# Fitting a helical minibinder to NusG

A phenylalanine on a loop of the target lay at the heart of this site, with nonpolar side chains around it and charged ones farther out. The target was NusG, a transcription termination/antitermination protein from Verrucomicrobiota, and the binder was a minibinder of 63 residues.

The target sequence was: MTDTALWYCVRTKPKNERLTSQLLRMEVGLAVFCPFIRFERARRTGRTWVTEAMFPGYIFARMDYSTQSRHVRSIRGVLTIVGFGDSPTVVPEEIVEDLRREVQDGETIVIQPQIEIGEEVNVIAGPFQGLRAVVSRVLPARERVAVLLEVLGMEREVEVSTKAVLPDQPHPMCKE

The starting design was: HKEEIKKELIKEARETLKSPSLPPAFRDILENALEDLKEGGDIEIVAKILSWIERIERRARNR

Predicted complex (target, then binder):
């Protein structure tokens, strides 16, 4: 028996990644990989957990393109199969496996924000909760950061737990 | 400030698109996200895609 199925990237309607993945699995019978990230978003009195697609508007599906692509394109939420012209772009299996490792045993990875010097952050815990600050030093061995706060027009530098701050962006970016 | 960040992200995206080692699927994903951004799309989507492309490419180089 020859397995002619390969991985492809399917573009979906925004925020329809989970629904479209379910429909592809149930109605076409495909193996689908749709990685998500889960992270905390700052609130004035605490935190709210947010879950979003790792690649918003895109999912990965394993299909025999010649025999299944028409059915895939008919599924609600599918905009197109990523490619050039009428030629789909195969996603190497190694890349799919690398993405699986990023999400460990599931399809969702919990992201802790990475804090960099010069970054504007929200203070979400402690006596300075609710203030905005700029990171002045990172102390990774102690899981702390120094931040500059503006109080009455004057800057103060205070040390806080890395967990007491969140950057403005909802996803910590790896800039390395 | 936010306009400066947008310009830097677009520049980074264009540099990433020039890489000959960029898998074609990620090229198409990044190009679509960049076009959406230019038409008023969410800048954080481009930043997310760039971050994950970098992580995946780093892993592939270390294999």
């Amino acid at each position: 028996m020859t397995d002619t199925a390969l991985w492809y990237c399917v573009r979906t309607k925004p925020k329809n990644e989970r629904l479209t993945s379910q429909l592809l699995r149930m109605e076409v019978g495909l193996a689908v990989f749709c990685p998500f990230i889960r992270f905390e978003r700052a609130r004035r009195t605490g935190r709210t957990w947010v879950t979003e697609a790792m690649f918003p508007g895109y999912i990965f599906a394993r299909m025999d393109y010649s025999t299944q692509s028409r059915h895939v394109r008919s599924i609600r939420g599918v905009l197109t199969i990523v490619g050039f012209g009428d030629s789909p772009t195969v996603v190497p299996e190694e890349i799919v496996e690398d993405l699986r490792r990023e999400v460990q045993d599931g399809e969702t990875i919990v992201i802790q924000p990475q804090i960099e010097i010069g970054e504007e952050v929200n203070v979400i815990a402690g006596p300075f909760q609710g203030l905005r600050a700029v990171v002045s030093r990172v102390l990774p061995a102690r899981e702390r950061v120094a931040v500059l706060l503006e109080v009455l027009g004057m800057e103060r530098e205070v040390e806080v737990s890395t967990k007491a701050v969140l950057p403005d962006q909802p996803h910590p970016m790896c800039k390395e | 400030h936010k306009e400066e960040i947008k310009k830097e992200l677009i520049k980074e995206a264009r540099e990433t698109l020039k890489s000959p080692s960029l898998p074609p699927a990620f090229r198409d994903i990044l190009e679509n996200a960049l076009e959406d951004l230019k038409e008023g799309g969410d800048i954080e989507i481009v930043a997310k895609i760039l971050s994950w492309i970098e992580r995946i490419e780093r892993r592939a180089r270390n294999r």

Every structure here was modelled, and every verdict on binding was a prediction rather than a measurement.

That phenylalanine was NusG Phe55. The binder met it with Phe26 from helix 2 and Trp52 from helix 3, while arginines farther along paired with NusG Asp98 and Glu102. Each mutant was built on the current lead, initially this design, and compared with it. Throughout, mutated residues belonged to the binder and their contact partners to NusG.

1. We begin with p.Ile29Tyr/p.Glu44Lys. Ile29, in helix 2, rested on Cys9 and Tyr58, and Glu44, in helix 3, on Pro170. Per the model, the pair probably lowered affinity. No reliable placement emerged. Tyrosine may have crowded the site, but the charge reversal could also have been responsible.

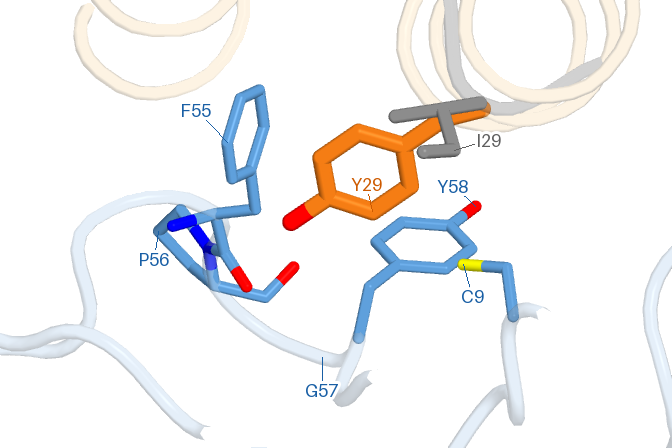
The p.Ile29Tyr mutation is laid onto the earlier pose, old side chain gray and new orange, with NusG Cys9, Phe55 and Tyr58 in blue. Each close-up shows one of several predicted models, with close polar atoms joined by dashes; the discussion ignores those that don't recur across predictions.

2. In p.Asp28Glu/p.Asp36Asn, two helix 2 aspartates changed. Asp28 touched Val82 and hydrogen-bonded to Thr89, while Asp36 formed a salt bridge with Arg11. The change hurt predicted binding and left the pose uncertain. Either lengthening one acid or neutralizing the other could have disturbed a polar pairing.

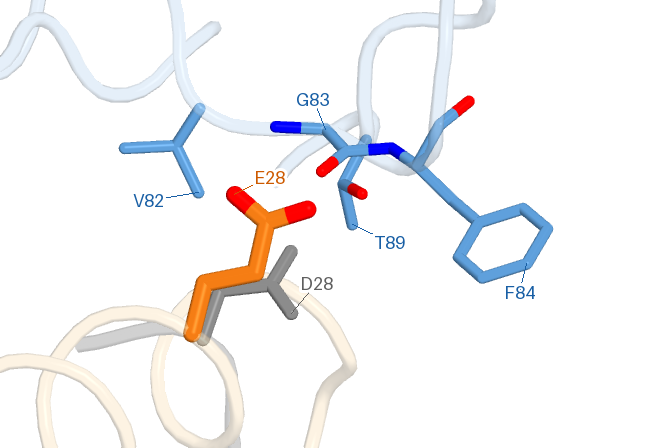
Here p.Asp28Glu is overlaid on the earlier pose, near NusG Val82 and Thr89.

3. Next came p.Phe26Trp/p.Glu44Ala. Phe26 lay against Phe55 and Ile95, and Glu44 against Pro170. This was a predicted loss for binding, with no dependable complex. The larger indole perhaps fitted poorly, though its effect could not be separated from that of the alanine.

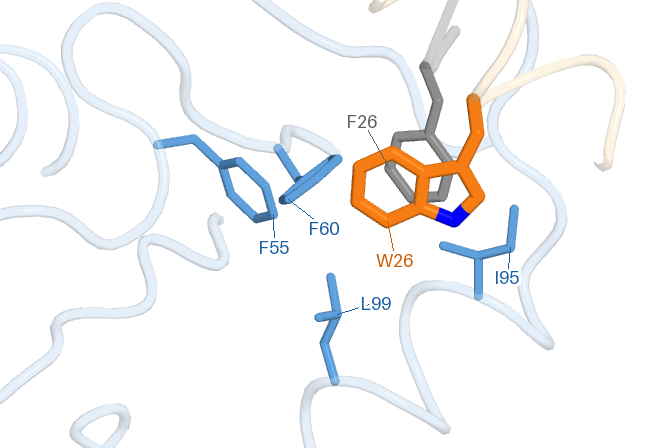
The p.Phe26Trp mutation appears among NusG Phe55, Phe60, Ile95 and Leu99.

4. With p.Ile5His/p.Ile56Phe, one site was in helix 1, lacking a steady partner, and the other in helix 3, on Asp98 and Leu99. If adopted, this mutant was expected to roughly match the current lead. His5 reached Glu176, whereas Phe56 only grazed the old partners. Gains and losses may have cancelled, and the lead stayed unchanged.

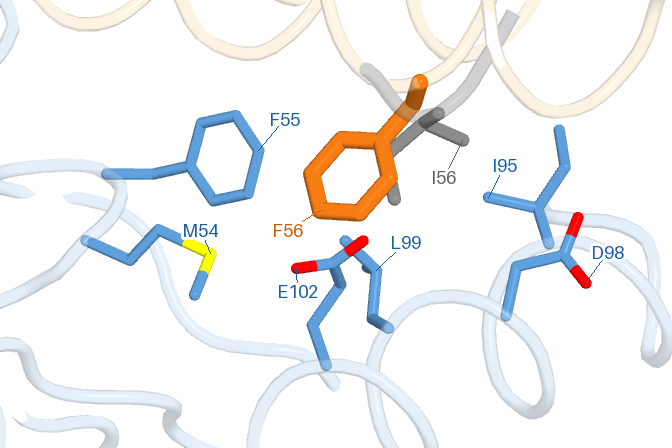
The p.Ile56Phe mutation is shown with NusG Phe55, Asp98 and Leu99.

5. In p.His1Arg/p.Asn32Glu, the terminal histidine had no lasting contact, while Asn32, in helix 2, hydrogen-bonded to Tyr58. These mutations were expected to lower affinity. The binder could not be placed reliably. One possible cause was that glutamate, unlike an amide, normally cannot donate a hydrogen bond.

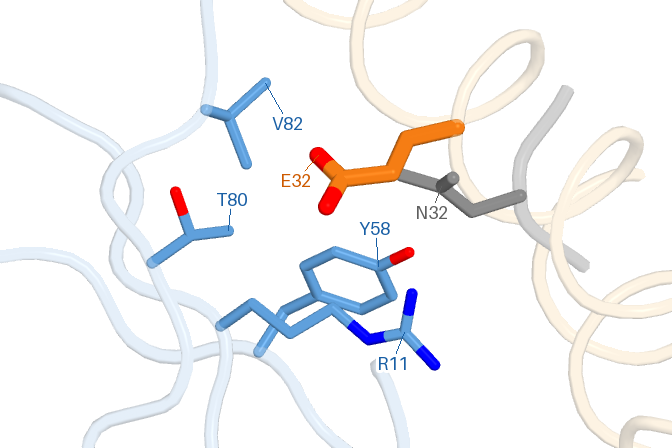
This view shows p.Asn32Glu beside NusG Arg11 and Tyr58.

6. The mutant p.Ala47Tyr/p.Ala60Glu enlarged two helix 3 alanines, the first brushing Met173 and the second without a steady partner. The result was a predicted looser binder than the current lead. No trustworthy pose explained why, although alanine favors helices and replacing it may have cost stability.

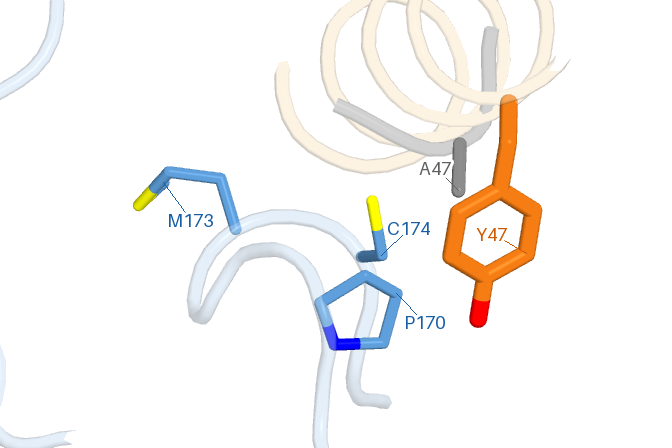
The p.Ala47Tyr mutation is drawn with NusG Pro170, Met173 and Cys174.

7. With p.Lys48Ser/p.Arg55Tyr, two positive helix 3 residues became neutral. Lys48 paired with Glu52 and touched Pro56 and His171, and Arg55 paired with Glu102. The model suggested that affinity fell. It gave no clear arrangement, plausibly because neither replacement could form a salt bridge.

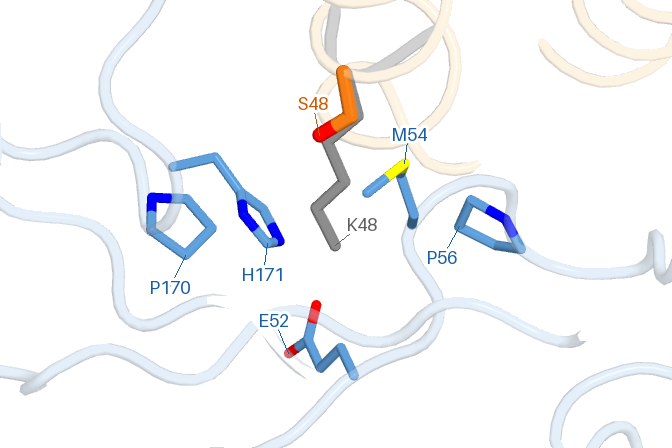
Here p.Lys48Ser is laid onto the earlier pose, near NusG Glu52, Pro56 and His171.

8. The single mutation p.Ala60Pro revisited a position late in helix 3 with no regular target contact. The change hurt computed binding, and the pose was unresolved. Proline lacks a backbone amide hydrogen, so it probably distorted the helix near binder Arg59 and Arg63.

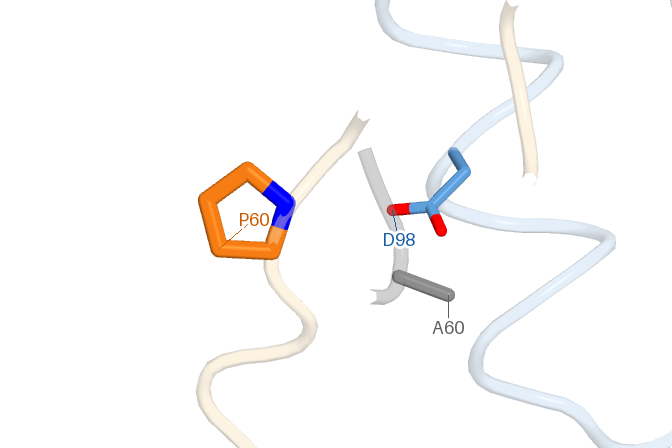
The earlier pose carries an overlay of p.Ala60Pro, beside NusG Asp98.

9. In p.Phe26Glu/p.Trp52Leu, both aromatic partners of NusG Phe55 changed. Phe26 also touched Ile95, and Trp52 touched Ile37, Met54 and Glu102. The pair was a modelled loss for binding, without a convincing complex. Burying a charge, shrinking the nonpolar surface, or both could have accounted for it.

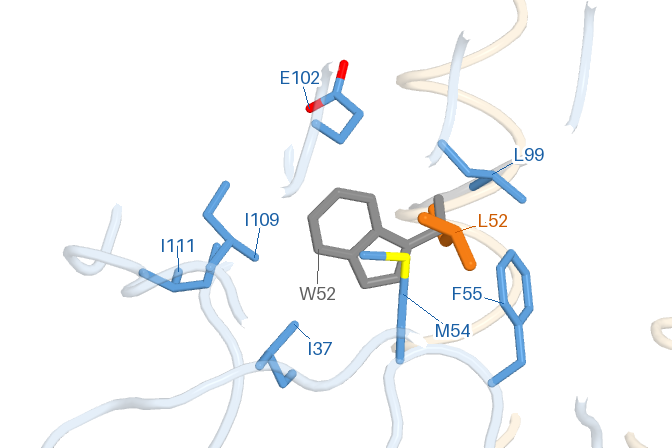
Here p.Trp52Leu is superimposed on the earlier pose, among NusG Ile37, Met54 and Phe55.

10. Then came p.Ile49Thr/p.Arg59Leu, in helix 3. Ile49 only skimmed Phe55, while Arg59 touched Asp98, paired with Glu102 and sat near the similarly charged Arg101. With these mutations, the current lead was predicted to be far outperformed. The binder shifted: Thr49 hydrogen-bonded to the Met54 backbone and touched Pro56, and Leu59 grazed Ile95 and Asp98. Binder Ala25, Phe26 and Asp42 gained NusG Cys9, Phe60 and Arg41, respectively, while some other contacts lapsed. The new hydrogen bond or relief of repulsion may have helped. Both mutations were carried forward.

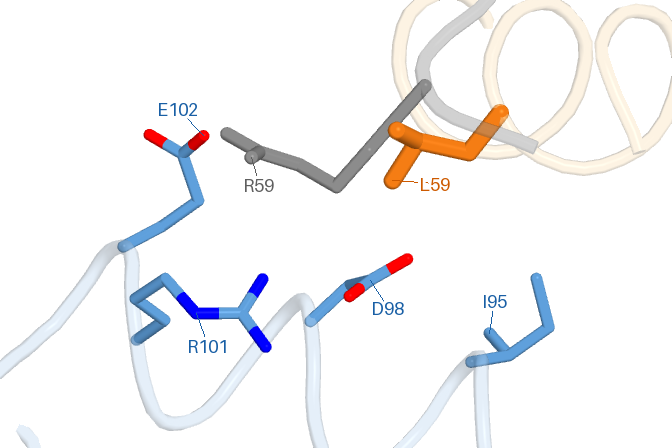
The p.Arg59Leu mutation is shown with NusG Ile95, Asp98, Arg101 and Glu102.

11. In p.Trp52Phe, the old ring now lay on Met54, Phe55, Leu99, Glu102 and Ile109. The mutation was expected to raise affinity. The pose moved again, and Phe52 exchanged Leu99 and Glu102 for Ile37 and Ile111. A compact hydrocarbon ring apparently suited this nonpolar patch, and the mutant became the current lead.

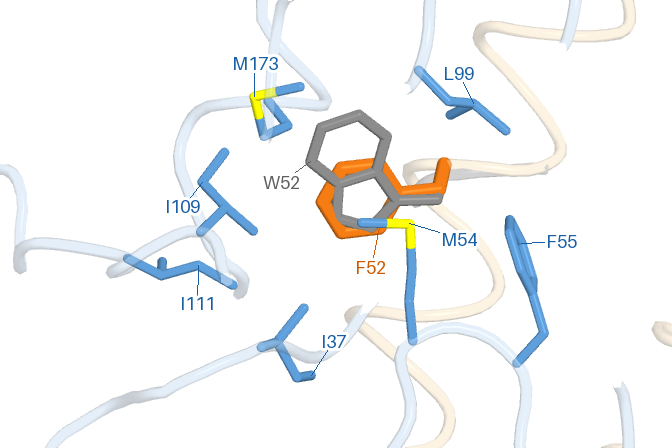
This view places p.Trp52Phe among NusG Ile37, Met54, Phe55, Ile109 and Ile111.

12. For p.Ser51Asn/p.Arg55Ile, both in helix 3, Ser51 had no steady partner and Arg55 bridged Asp98 and Glu102. The resulting binder was predicted to be far looser than the current lead and had no reliable pose. Losing the salt bridges seemed the likelier cause, but asparagine could have contributed.

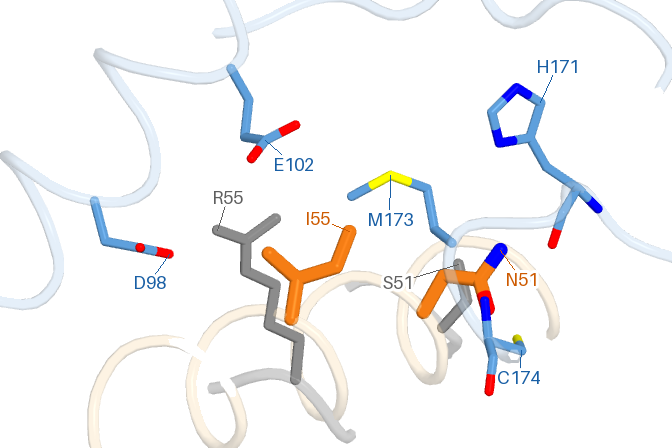
Here p.Ser51Asn/p.Arg55Ile is laid onto the earlier pose, with NusG Asp98, Glu102 and Met173.

13. The mutation p.Arg27Lys altered a helix 2 residue with no lasting target contact. Per the model, it probably left affinity about the same. Lysine kept the charge and likewise found no partner, which presumably explained the tolerance. The current lead retained arginine.

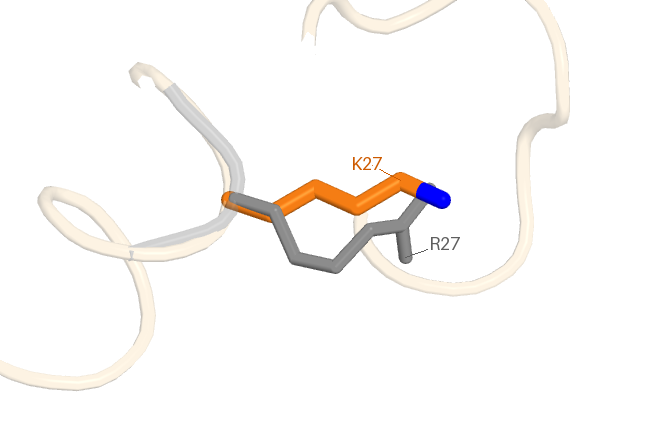
The p.Arg27Lys mutation appears with no NusG residue close enough to draw.

14. In p.Asp28Ser, the aspartate by now hydrogen-bonded to Tyr58 through both backbone and side chain, and leaned on Tyr58 and Val82. The change badly hurt predicted binding, leaving no clear pose. Serine was probably too short, or lacked the charge, to sustain that arrangement.

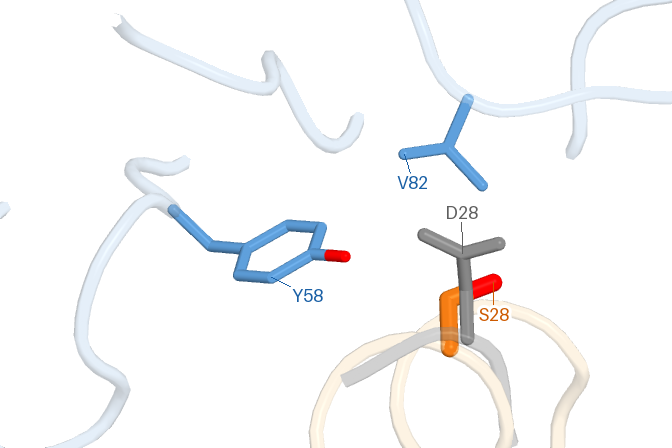
The earlier pose carries an overlay of p.Asp28Ser, beside NusG Tyr58 and Val82.

15. With p.Lys48Tyr/p.Leu59Arg, position 59 returned to its original residue. Lys48 now lay on Ile37, Phe39 and Ile111, and Leu59 on Asp98. This was a predicted gain for binding. Tyr48 kept those neighbors and added Pro140 and Ala141, Arg59 bridged Asp98 and Glu102, and binder Glu12 paired with NusG Arg142. A ring on a nonpolar surface and a cation beside acids were both plausible contributors, and the mutant became the current lead.

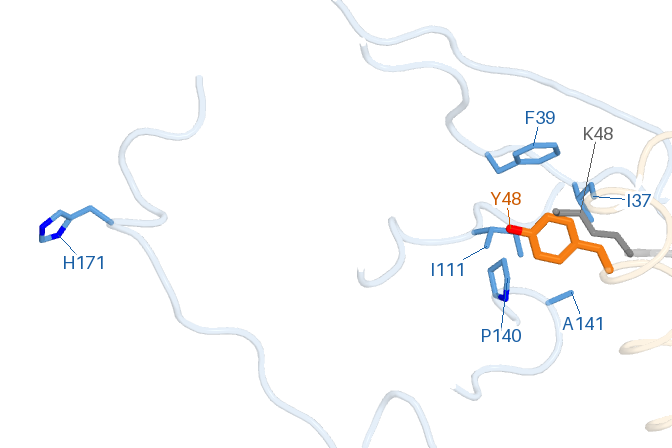
The p.Lys48Tyr mutation is drawn with NusG Ile37, Phe39, Ile111, Pro140 and Ala141.

16. In p.Asn32Trp, the old amide hydrogen-bonded to Arg11 and rested on Tyr58. Set against this mutant, the current lead was predicted to be much the better binder. No dependable complex emerged, suggesting that a bulky indole could not stand in for a small polar group.

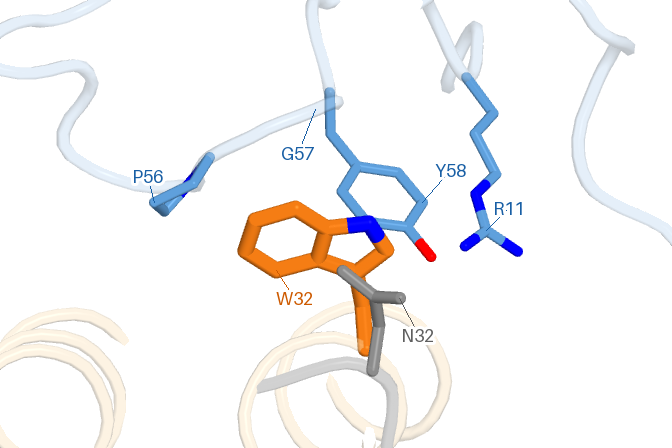
Here p.Asn32Trp is overlaid on the earlier pose, near NusG Arg11 and Tyr58.

17. The mutation p.Glu44Asp shortened an acid that touched Phe39 and paired with Arg41. It was expected to lower affinity sharply. Asp44 kept the salt bridge but left Phe39, the pose shifted, and binder Thr49 and Glu12 lost their bonds to NusG Met54 and Arg142. Reaching Arg41 with one less methylene may have pulled the binder out of position.

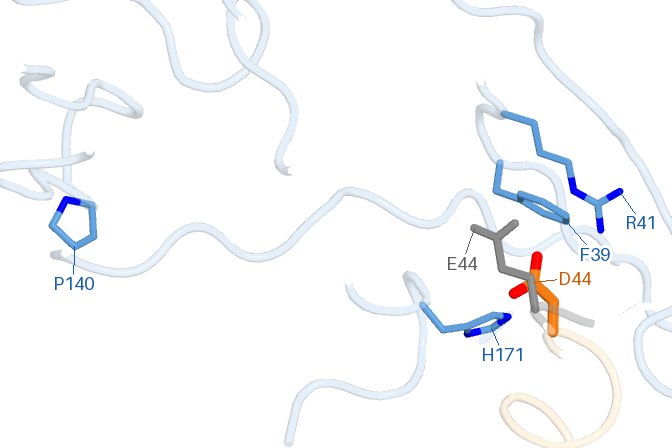
This view shows p.Glu44Asp beside NusG Phe39 and Arg41.

18. In p.Ile5Leu/p.Ala25Ile, Ile5 brushed Leu139, and Ala25, early in helix 2, sat on Cys9. The result was a far looser binder in the prediction. Leu5 had no steady contact, and although Ile25 added Val82 and Val91, binder Pro24, Phe26 and Ile29 lost NusG Thr89, Phe60 and Cys9, respectively. The branched side chain at 25 may have wedged the helix aside, though it was not tested alone.

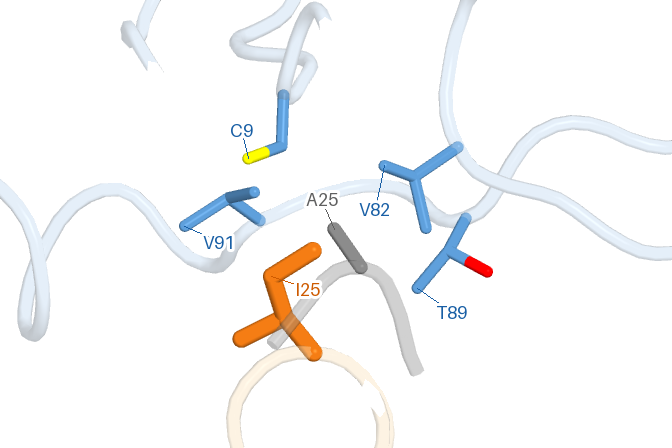
The p.Ala25Ile mutation appears among NusG Cys9, Val82, Thr89 and Val91.

19. For p.Phe26Leu/p.Arg59Gln, Phe26 nestled among Phe55, Phe60 and Ile95, and Arg59 bridged Asp98 and Glu102. Per the model, affinity probably dropped steeply. In a shifted pose, Leu26 only grazed Ile95, and Gln59 only Asp98. Aromatic packing and charge pairing disappeared together, so either could have been responsible.

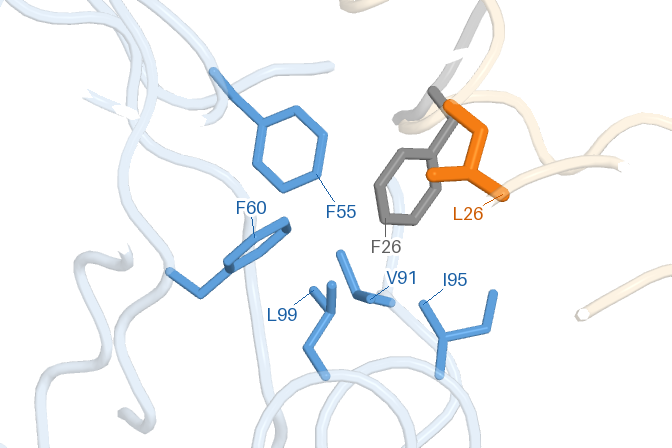
The p.Phe26Leu mutation is shown with NusG Phe55, Phe60 and Ile95.

The best design overall was mutant 15, which differed from the start by p.Lys48Tyr/p.Ile49Thr/p.Trp52Phe. It had a confidently modelled interface and was predicted to bind far better than the starting design.

Its sequence was: HKEEIKKELIKEARETLKSPSLPPAFRDILENALEDLKEGGDIEIVAYTLSFIERIERRARNR

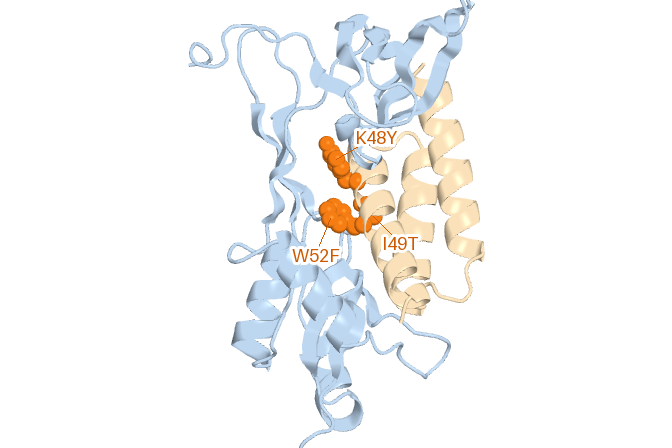
The whole final complex shows NusG in pale blue and the binder in pale orange, with side chains that differ from the start as orange spheres.

So what did NusG want from a binder? The predictions favored an aromatic center, with binder Phe26 and Phe52 around NusG Phe55, and binder Tyr48 across NusG Ile37, Phe39 and Ile111. Around it they favored closely fitted polar groups: binder Asp28 and Asn32 by NusG Tyr58 and Arg11, Thr49 at the target's Met54 backbone, and Glu44 reaching the target's Phe39 and Arg41. Binder arginines at 55 and 59 complemented the acidic NusG helix, although leucine at 59 had served in earlier leads. The evidence was most direct at binder positions 28, 32, 44 and 52, which were each mutated alone.

The predictions argued against shortening the binder's acids at 28 and 44, placing tryptophan at 32, or putting proline at 60. Less directly, paired mutations counted against enlarging Ala25, replacing Phe26 or removing the charge of Arg55.